Swaps in a minibinder against a DUF3304 domain-containing protein

A tryptophan on a helix, with a loop rich in aromatic residues beside it, marks this site on the target, a DUF3304 domain-containing protein. Every structure here is a computed prediction, and every outcome is calculated from its interface rather than measured.

Target sequence: MKHSLLSPLLAGLLLLTGCSQPAAQAGGGGGTIDAINHTKWAINHFSVNHQSGIDIIGPYQGGGGGCCYSVPARWTPGMTVRIDWETGVGYSMDFPGYQDRKKYLAWKKNIDAQKRQHSKTVPVPDYNGQDVCGITVHFLPCDEVKVTTSCYIYGSPAYPIKAPIRMKEPKVCPR

Starting binder: MKIESVEVFITPDDEVKAIVLLKKEGKPSEKLKPEEALEKYKDELSPEDLKIVEDLVRKLKESPQ

Predicted structure:
């Protein structure tokens, strides 16, 4: 009579085989491309060395799930990674729906006009002697960005980036 | 329970998506899709906030023109 409930358990196990497979080993490895957005802007899309993070990340939240980021077994000084991203407006309570085409197009034009494109090359932190679990991109005020390859969870004591999830944009960005 | 903000995005495929940020005093904010906010909290929202979420769900189900 209620037979449809038996399949989800096997599907859940298969999800563990995704981009995490070459995973976690000391001094190297890889995993997913994730991000934490500390800003009031939306992150409409982003990539790490031209590999998509696949997610749209709203203000003050995490996201991602892109595949994949890998590092060599040994970190060396000068290792970098390129981050490309687009910021946009993160809040719009005035979305008019689709029925009034003129209002929708005006709203969309205003939202699209606030998109800004960014590109930065940033250091990969020293991961020698540590497990690597892909890469997490931290989007910070003033269009700054940092990365970590840590296997710790953001917010835990051992996570290397201590920035609070909500950060204000200063009126004047430092150089 | 009240609405703290409504986040609205335009995807690269020109699709509109929304997230509703809900706040109850003394608790962390909760981020939900509009339909999830109705399913979970319709009886805890003010009539004004419930209308906002219901209208948002309706607008998102409309077809682009």

The 65-residue minibinder is the first working design. Its Val8, Ile10 and Val16 gather around that tryptophan, target Trp107, while its Phe9 rests against target Ala42, Ile56 and Gly58. Near the binder's C-terminus, Lys59 and Glu62 hydrogen-bond to the backbone of the target loop spanning Phe95 to Gln99.

Trial 1, p.Glu7Asn/p.Ser63Gly, leaves computed binding about level. On the binder's first strand, Glu7 lies against target Pro59 and Tyr91 and hydrogen-bonds to target Gln61. The shorter Asn bonds to the target's Gly90 backbone instead, apparently an even trade. Binder position 63 only grazes target Tyr98 either way. Neither swap is kept.

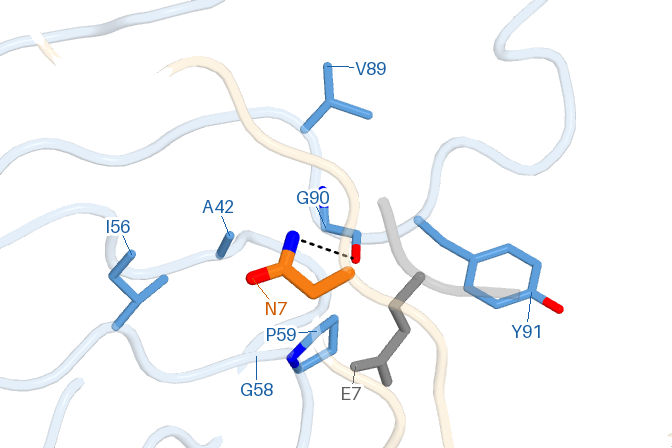
The p.Glu7Asn swap, with the old side chain gray, the new one orange, and target residues including Pro59, Gly90 and Tyr91 blue. These views use one predicted model apiece and draw its polar contacts as dashes; some don't hold up in repeat predictions, and the text doesn't count them.

In trial 2, p.Glu7Tyr/p.Val16Phe/p.Lys31Ser/p.Glu62Ile comes out far behind in the prediction and is dropped. The binder cannot be placed reliably, so its new contacts are unknown. Its Val16 sits among target Phe95, Tyr98 and Trp107, where a phenyl ring may not fit, but any of the swaps could contribute.

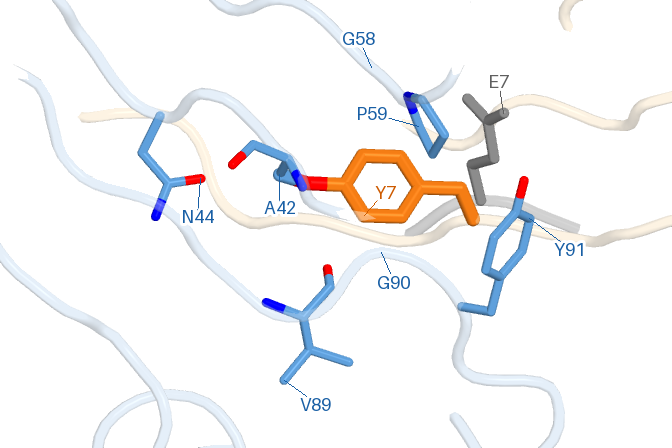
The p.Glu7Tyr swap near target Pro59, Gly90 and Tyr91.

With p.Glu7Asn/p.Ile19Arg in trial 3, computed binding goes up. Binder Asn7 again finds the target's Gly90 backbone. On the second strand, Ile19 has no consistent partner, whereas the long Arg reaches target Ile56. The binder's Ile10 backbone also gains a hydrogen bond to target Lys115. Trial 1 suggests that Arg19 matters, though it is never tested alone. Both swaps enter the working design.

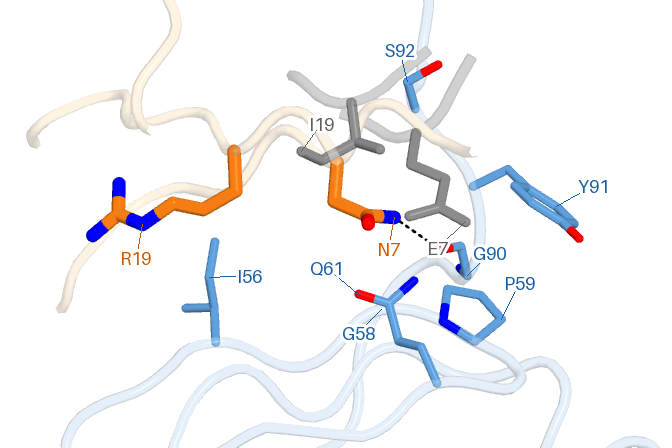
The p.Glu7Asn/p.Ile19Arg swaps with target Ile56, Gln61 and Gly90.

Trial 4, p.Val6Ile/p.Ile10Leu/p.Pro12Ser/p.Glu62Gln, is superior by the score. Binder Val6 by now only brushes target Tyr91 and Ser92, and the larger Ile meets target Met93. Binder Leu10 keeps the contacts with target Trp107, Lys108 and Ile111, Ser12 skims target Lys115, and neutral Gln62 preserves the bonds to the target's Tyr98 and Gln99 backbone. Better nonpolar fit is a plausible cause, with no single swap isolated. All four are carried forward.

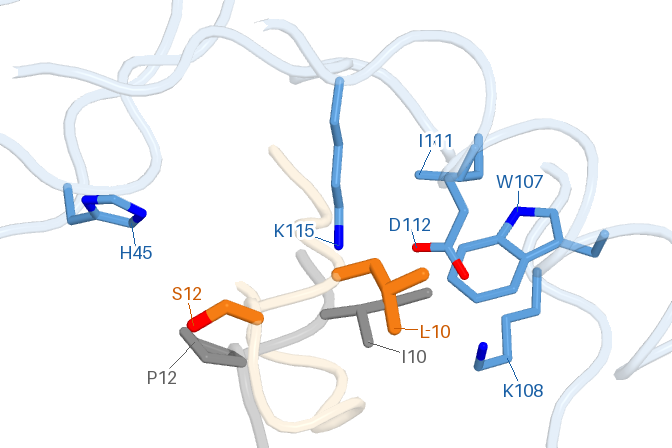
The p.Ile10Leu/p.Pro12Ser swaps beside target Trp107, Ile111 and Lys115.

Trial 5 brings p.Asn7Phe/p.Val8His, and computed binding goes down sharply. In the working design, Asn7 hydrogen-bonds to target Gln61 and the Gly90 backbone; Phe can only lean on target Gly58 and Gln61. Binder His8 bonds to the target's Ser92 backbone and touches Trp107, but lacks valine's backbone pairing with target Gly90 and its contact with Phe95. The strand probably loses its seating, and both swaps are discarded.

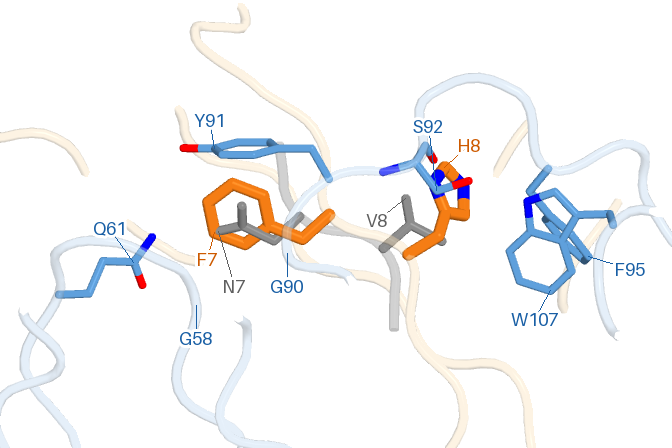
The p.Asn7Phe/p.Val8His swaps among target Gln61, Gly90, Ser92 and Trp107.

In trial 6, p.Leu10Phe/p.Gln62Glu is predicted to be very harmful and is set aside. No trustworthy complex emerges. Earlier designs dock with Glu62, so suspicion falls on binder Phe10, whose rigid ring may crowd target Trp107, Lys108 and Ile111.

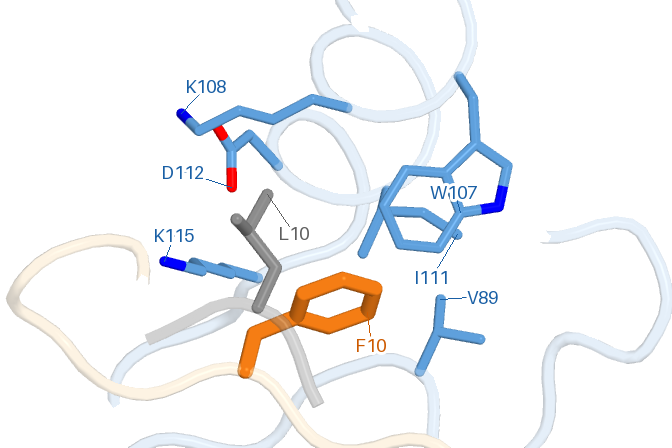
The p.Leu10Phe swap with target Trp107, Lys108 and Ile111.

Trial 7, p.Leu10Val/p.Gln62Leu, is computed to be unfavorable. Binder Val10 retains leucine's partners on the target helix, though it offers less surface. Binder Leu62 still touches target Tyr98 but loses the hydrogen bonds to the Tyr98 and Gln99 backbone, as might be expected without an amide. Either change could be the cost, and neither is kept.

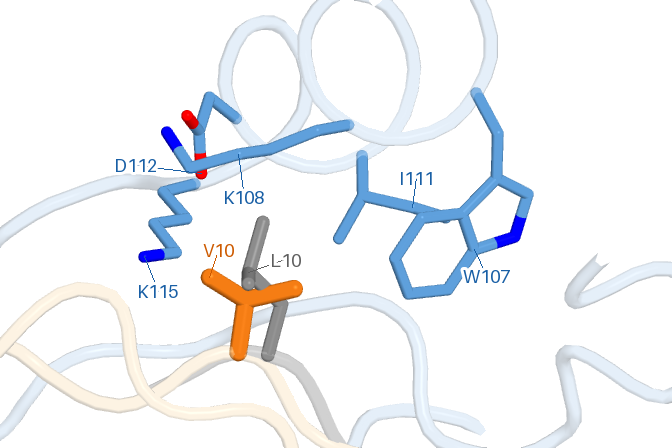
The p.Leu10Val swap facing target Trp107, Ile111 and Lys115.

For trial 8, p.Phe9Tyr/p.Leu10Ile is inferior by the score. Binder Phe9 spreads across target Ala42, Ile56, Ile57, Gly58 and Gly90, of which Tyr holds only Ile56. The added hydroxyl may suit this largely nonpolar patch poorly. Binder Ile10 keeps the same partners as Leu, although it may share the blame. The working design stands.

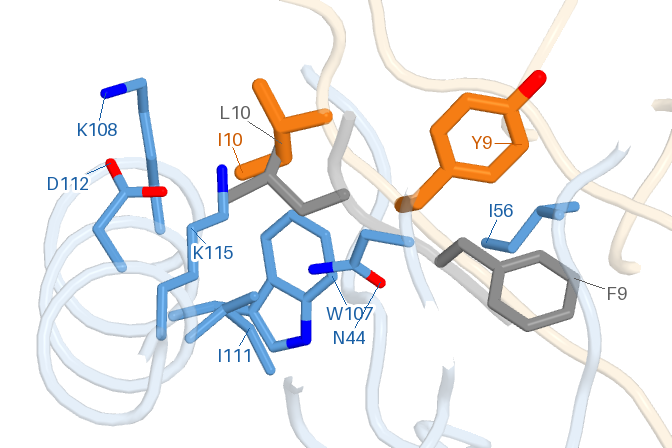
The p.Phe9Tyr/p.Leu10Ile swaps with target Asn44, Ile56 and Trp107.

Trial 9, p.Ile6Thr/p.Asn7Pro/p.Val8Leu/p.Ile52Val, falls far behind in the prediction and is dropped. The variant has no dependable placement. Proline lacks both a backbone NH and asparagine's amide, so it could distort the binder strand that meets target Gly90 and Met93. Its effect cannot be separated from the neighbouring swaps or from the one at binder Ile52, a helix residue that only grazes target Met93.

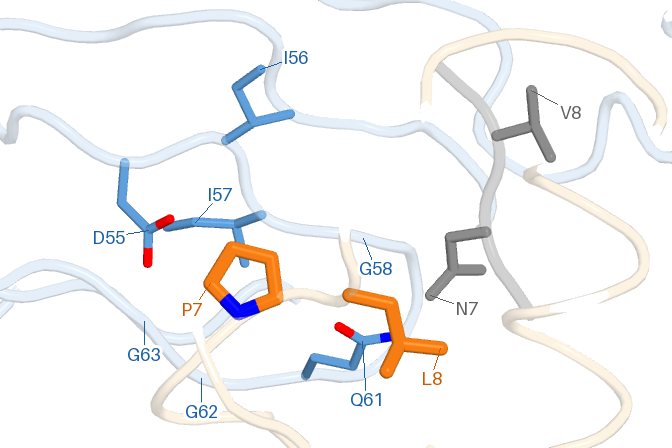
The p.Asn7Pro/p.Val8Leu swaps, with the variant laid onto the earlier design's pose, near target Ile56, Gly58 and Gln61.

With p.Asn7Ser/p.Gln62His in trial 10, computed binding drops steeply. Binder Ser7 merely skims target Gln61 and Gly90, and His62 does the same at target Tyr98, so both positions lose their hydrogen bonds. Binder Leu10 also leaves target Trp107. Polarity seems insufficient without suitable reach and geometry, and the swaps are not retained.

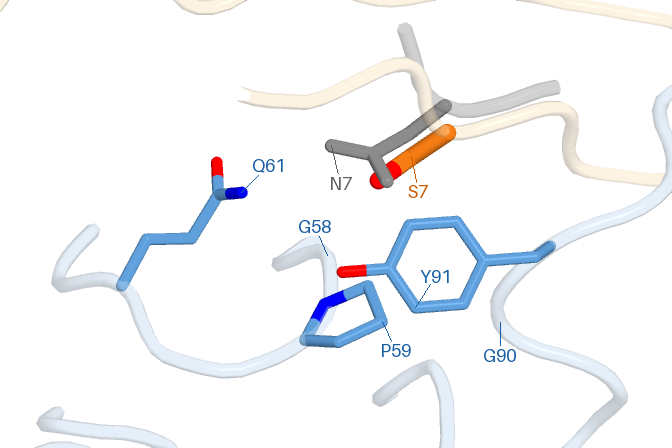
The p.Asn7Ser swap beside target Gln61 and Gly90.

Trial 11, p.Leu60Met/p.Pro64Ile, is predicted to be harmless, with no real gain. Binder Met60 touches target Phe95 more lightly than Leu does, and Ile64 gives up proline's contact with target Tyr98. These contacts appear to contribute little. The working design stays as it is.

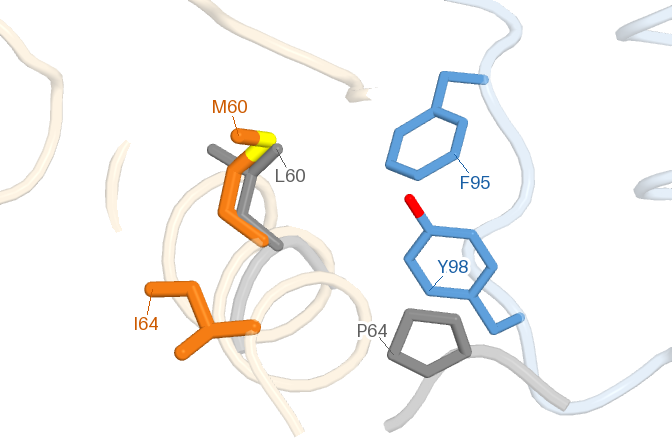
The p.Leu60Met/p.Pro64Ile swaps with target Phe95 and Tyr98.

In trial 12, p.Lys17Ile/p.Gln65His comes out ahead in the prediction. On the binder's second strand, Lys17 hardly reaches target Ile56, while Ile settles against it. The terminal residue has no steady contact before or after, so the pairing of nonpolar side chains is the likelier explanation, although it is not isolated. Both swaps join the working design.

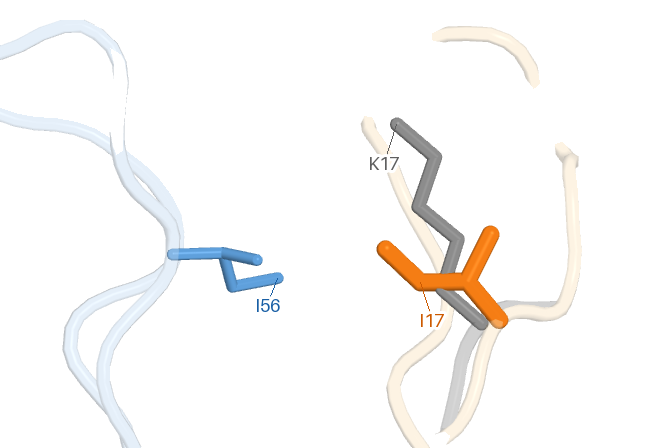
The p.Lys17Ile swap next to target Ile56.

Trial 13, p.Asn7Leu/p.Lys59Asn, is computed to be strongly unfavorable. Binder Leu7 exchanges hydrogen bonds for contact with target Ile56 and Gly58. On the binder's second helix, the shorter Asn59 stays against target Phe95 and Gly97 but loses Pro96 and the bond to the Phe95 backbone. Losing polar anchors in separate regions probably explains the result, and neither swap is kept.

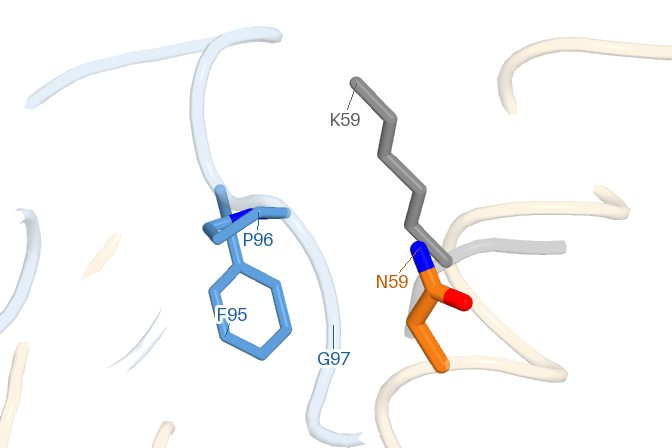
The p.Lys59Asn swap along target Phe95, Pro96 and Gly97.

Trial 14 makes p.Ser5Leu/p.Val16Phe, which is far inferior by the score and is discarded. As in trial 2, a binder carrying Phe16 finds no credible position. Overfilling the space between target Phe95, Tyr98 and Trp107 would fit both results, though replacing the lightly engaged binder Ser5 may also matter.

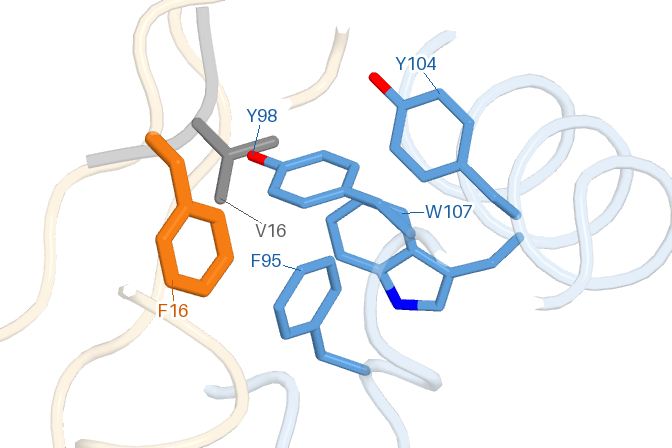
The p.Val16Phe swap among target Phe95, Tyr98, Tyr104 and Trp107.

In trial 15, p.Asn7Tyr/p.Leu21Lys sends computed binding far down. Binder Tyr7 still hydrogen-bonds to target Gln61 and lies against target Gly58 and Pro59, but the Gly90 backbone bond is gone. Binder Lys21 loosens leucine's contact with target Gln61. The ring's added packing apparently cannot repay these losses, and the working design is unchanged.

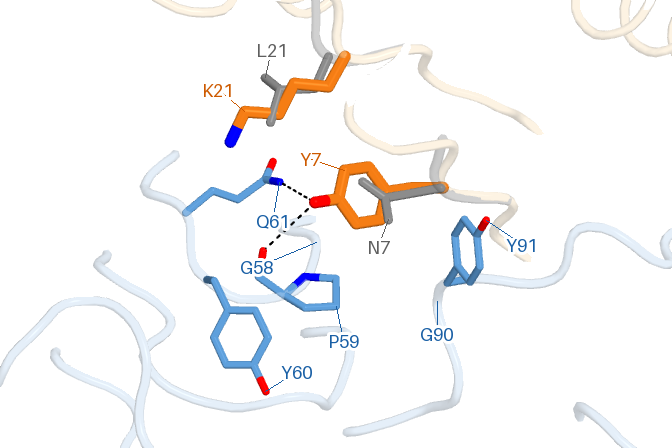
The p.Asn7Tyr/p.Leu21Lys swaps around target Pro59, Tyr60 and Gln61.

Trial 16, p.Ser5Gly/p.Asn7Tyr/p.Ile17Lys/p.Gln62Glu, is predicted to be severely harmful. Binder Tyr7 touches target Pro59, Gln61 and Tyr91 without hydrogen bonding, Lys17 lets go of target Ile56, and Gly5 has no steady partner. Binder Glu62 preserves the loop contacts. The visible losses point toward positions 7 and 17 without settling the matter, and nothing is carried forward.

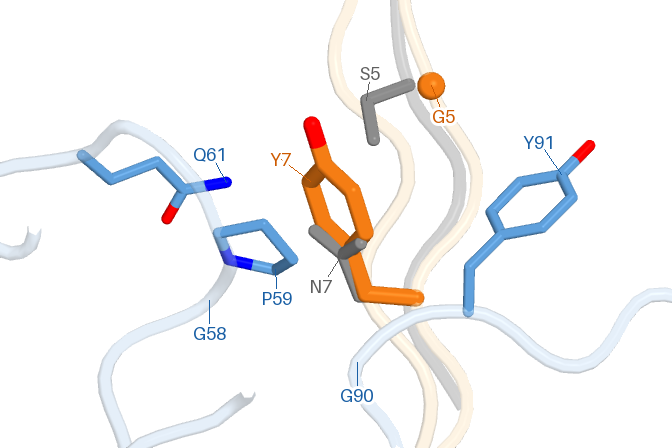
The p.Ser5Gly/p.Asn7Tyr swaps near target Pro59, Gln61 and Tyr91.

Trial 17, p.Ser5Gly/p.Leu10Ile, comes out far behind in the prediction and is not kept. Binder Ile10 retains leucine's partners, and Gly5 loses only glancing contacts. Elsewhere, binder Lys31 and Gln62 lose bonds to the backbone of target Gly62 and Gln99, respectively. The local contacts do not explain so large a drop; glycine may make the strand too flexible.

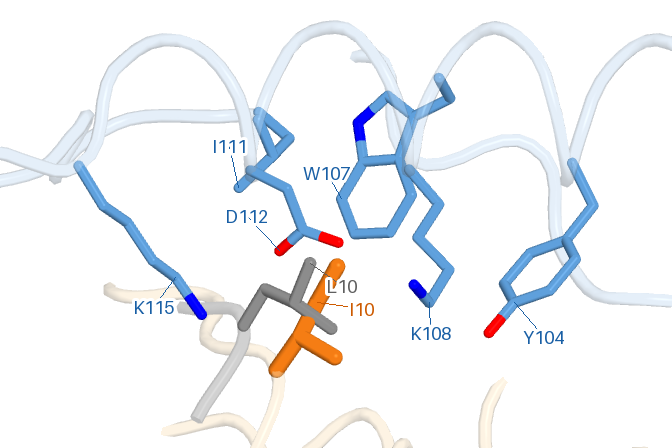
The p.Leu10Ile swap against target Trp107, Lys108 and Ile111.

The best design overall is the one from trial 12, carrying p.Val6Ile/p.Glu7Asn/p.Ile10Leu/p.Pro12Ser/p.Lys17Ile/p.Ile19Arg/p.Glu62Gln/p.Gln65His. Its computed binding is far above that of the start, and its interface is predicted with confidence.

Final binder: MKIESINVFLTSDDEVIARVLLKKEGKPSEKLKPEEALEKYKDELSPEDLKIVEDLVRKLKQSPH

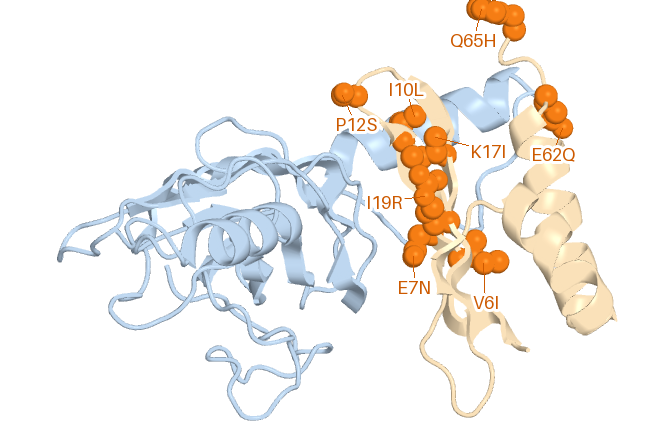
The whole final complex, with the target pale blue, the binder pale orange, and side chains that differ from the start as orange spheres.

The predictions favor a binder whose first strand carries the interface, with Ile6 on target Met93, Val8 against target Phe95 and Trp107, Phe9 on the patch around target Ile56, and Leu10 against the target helix. Among these nonpolar residues, binder position 7 is best served by a short amide that bonds to target Gln61 and the Gly90 backbone. On the second strand, they favor a compact Val16 among the target's aromatic rings and aliphatic side chains at 17 and 21. The binder's Asp14 forms a salt bridge with target Lys108, though its worth is untested. Toward the C-terminus, the long polar Lys59 and Gln62 suit the backbone of the target loop.

The predictions count against aromatic rings at binder positions 7, 10 and 16, a hydroxyl on the ring at 9, glycine or proline in the first strand, and swaps that give up the hydrogen bonds to the target backbone. All of these come from combined swaps, so each single preference remains an inference.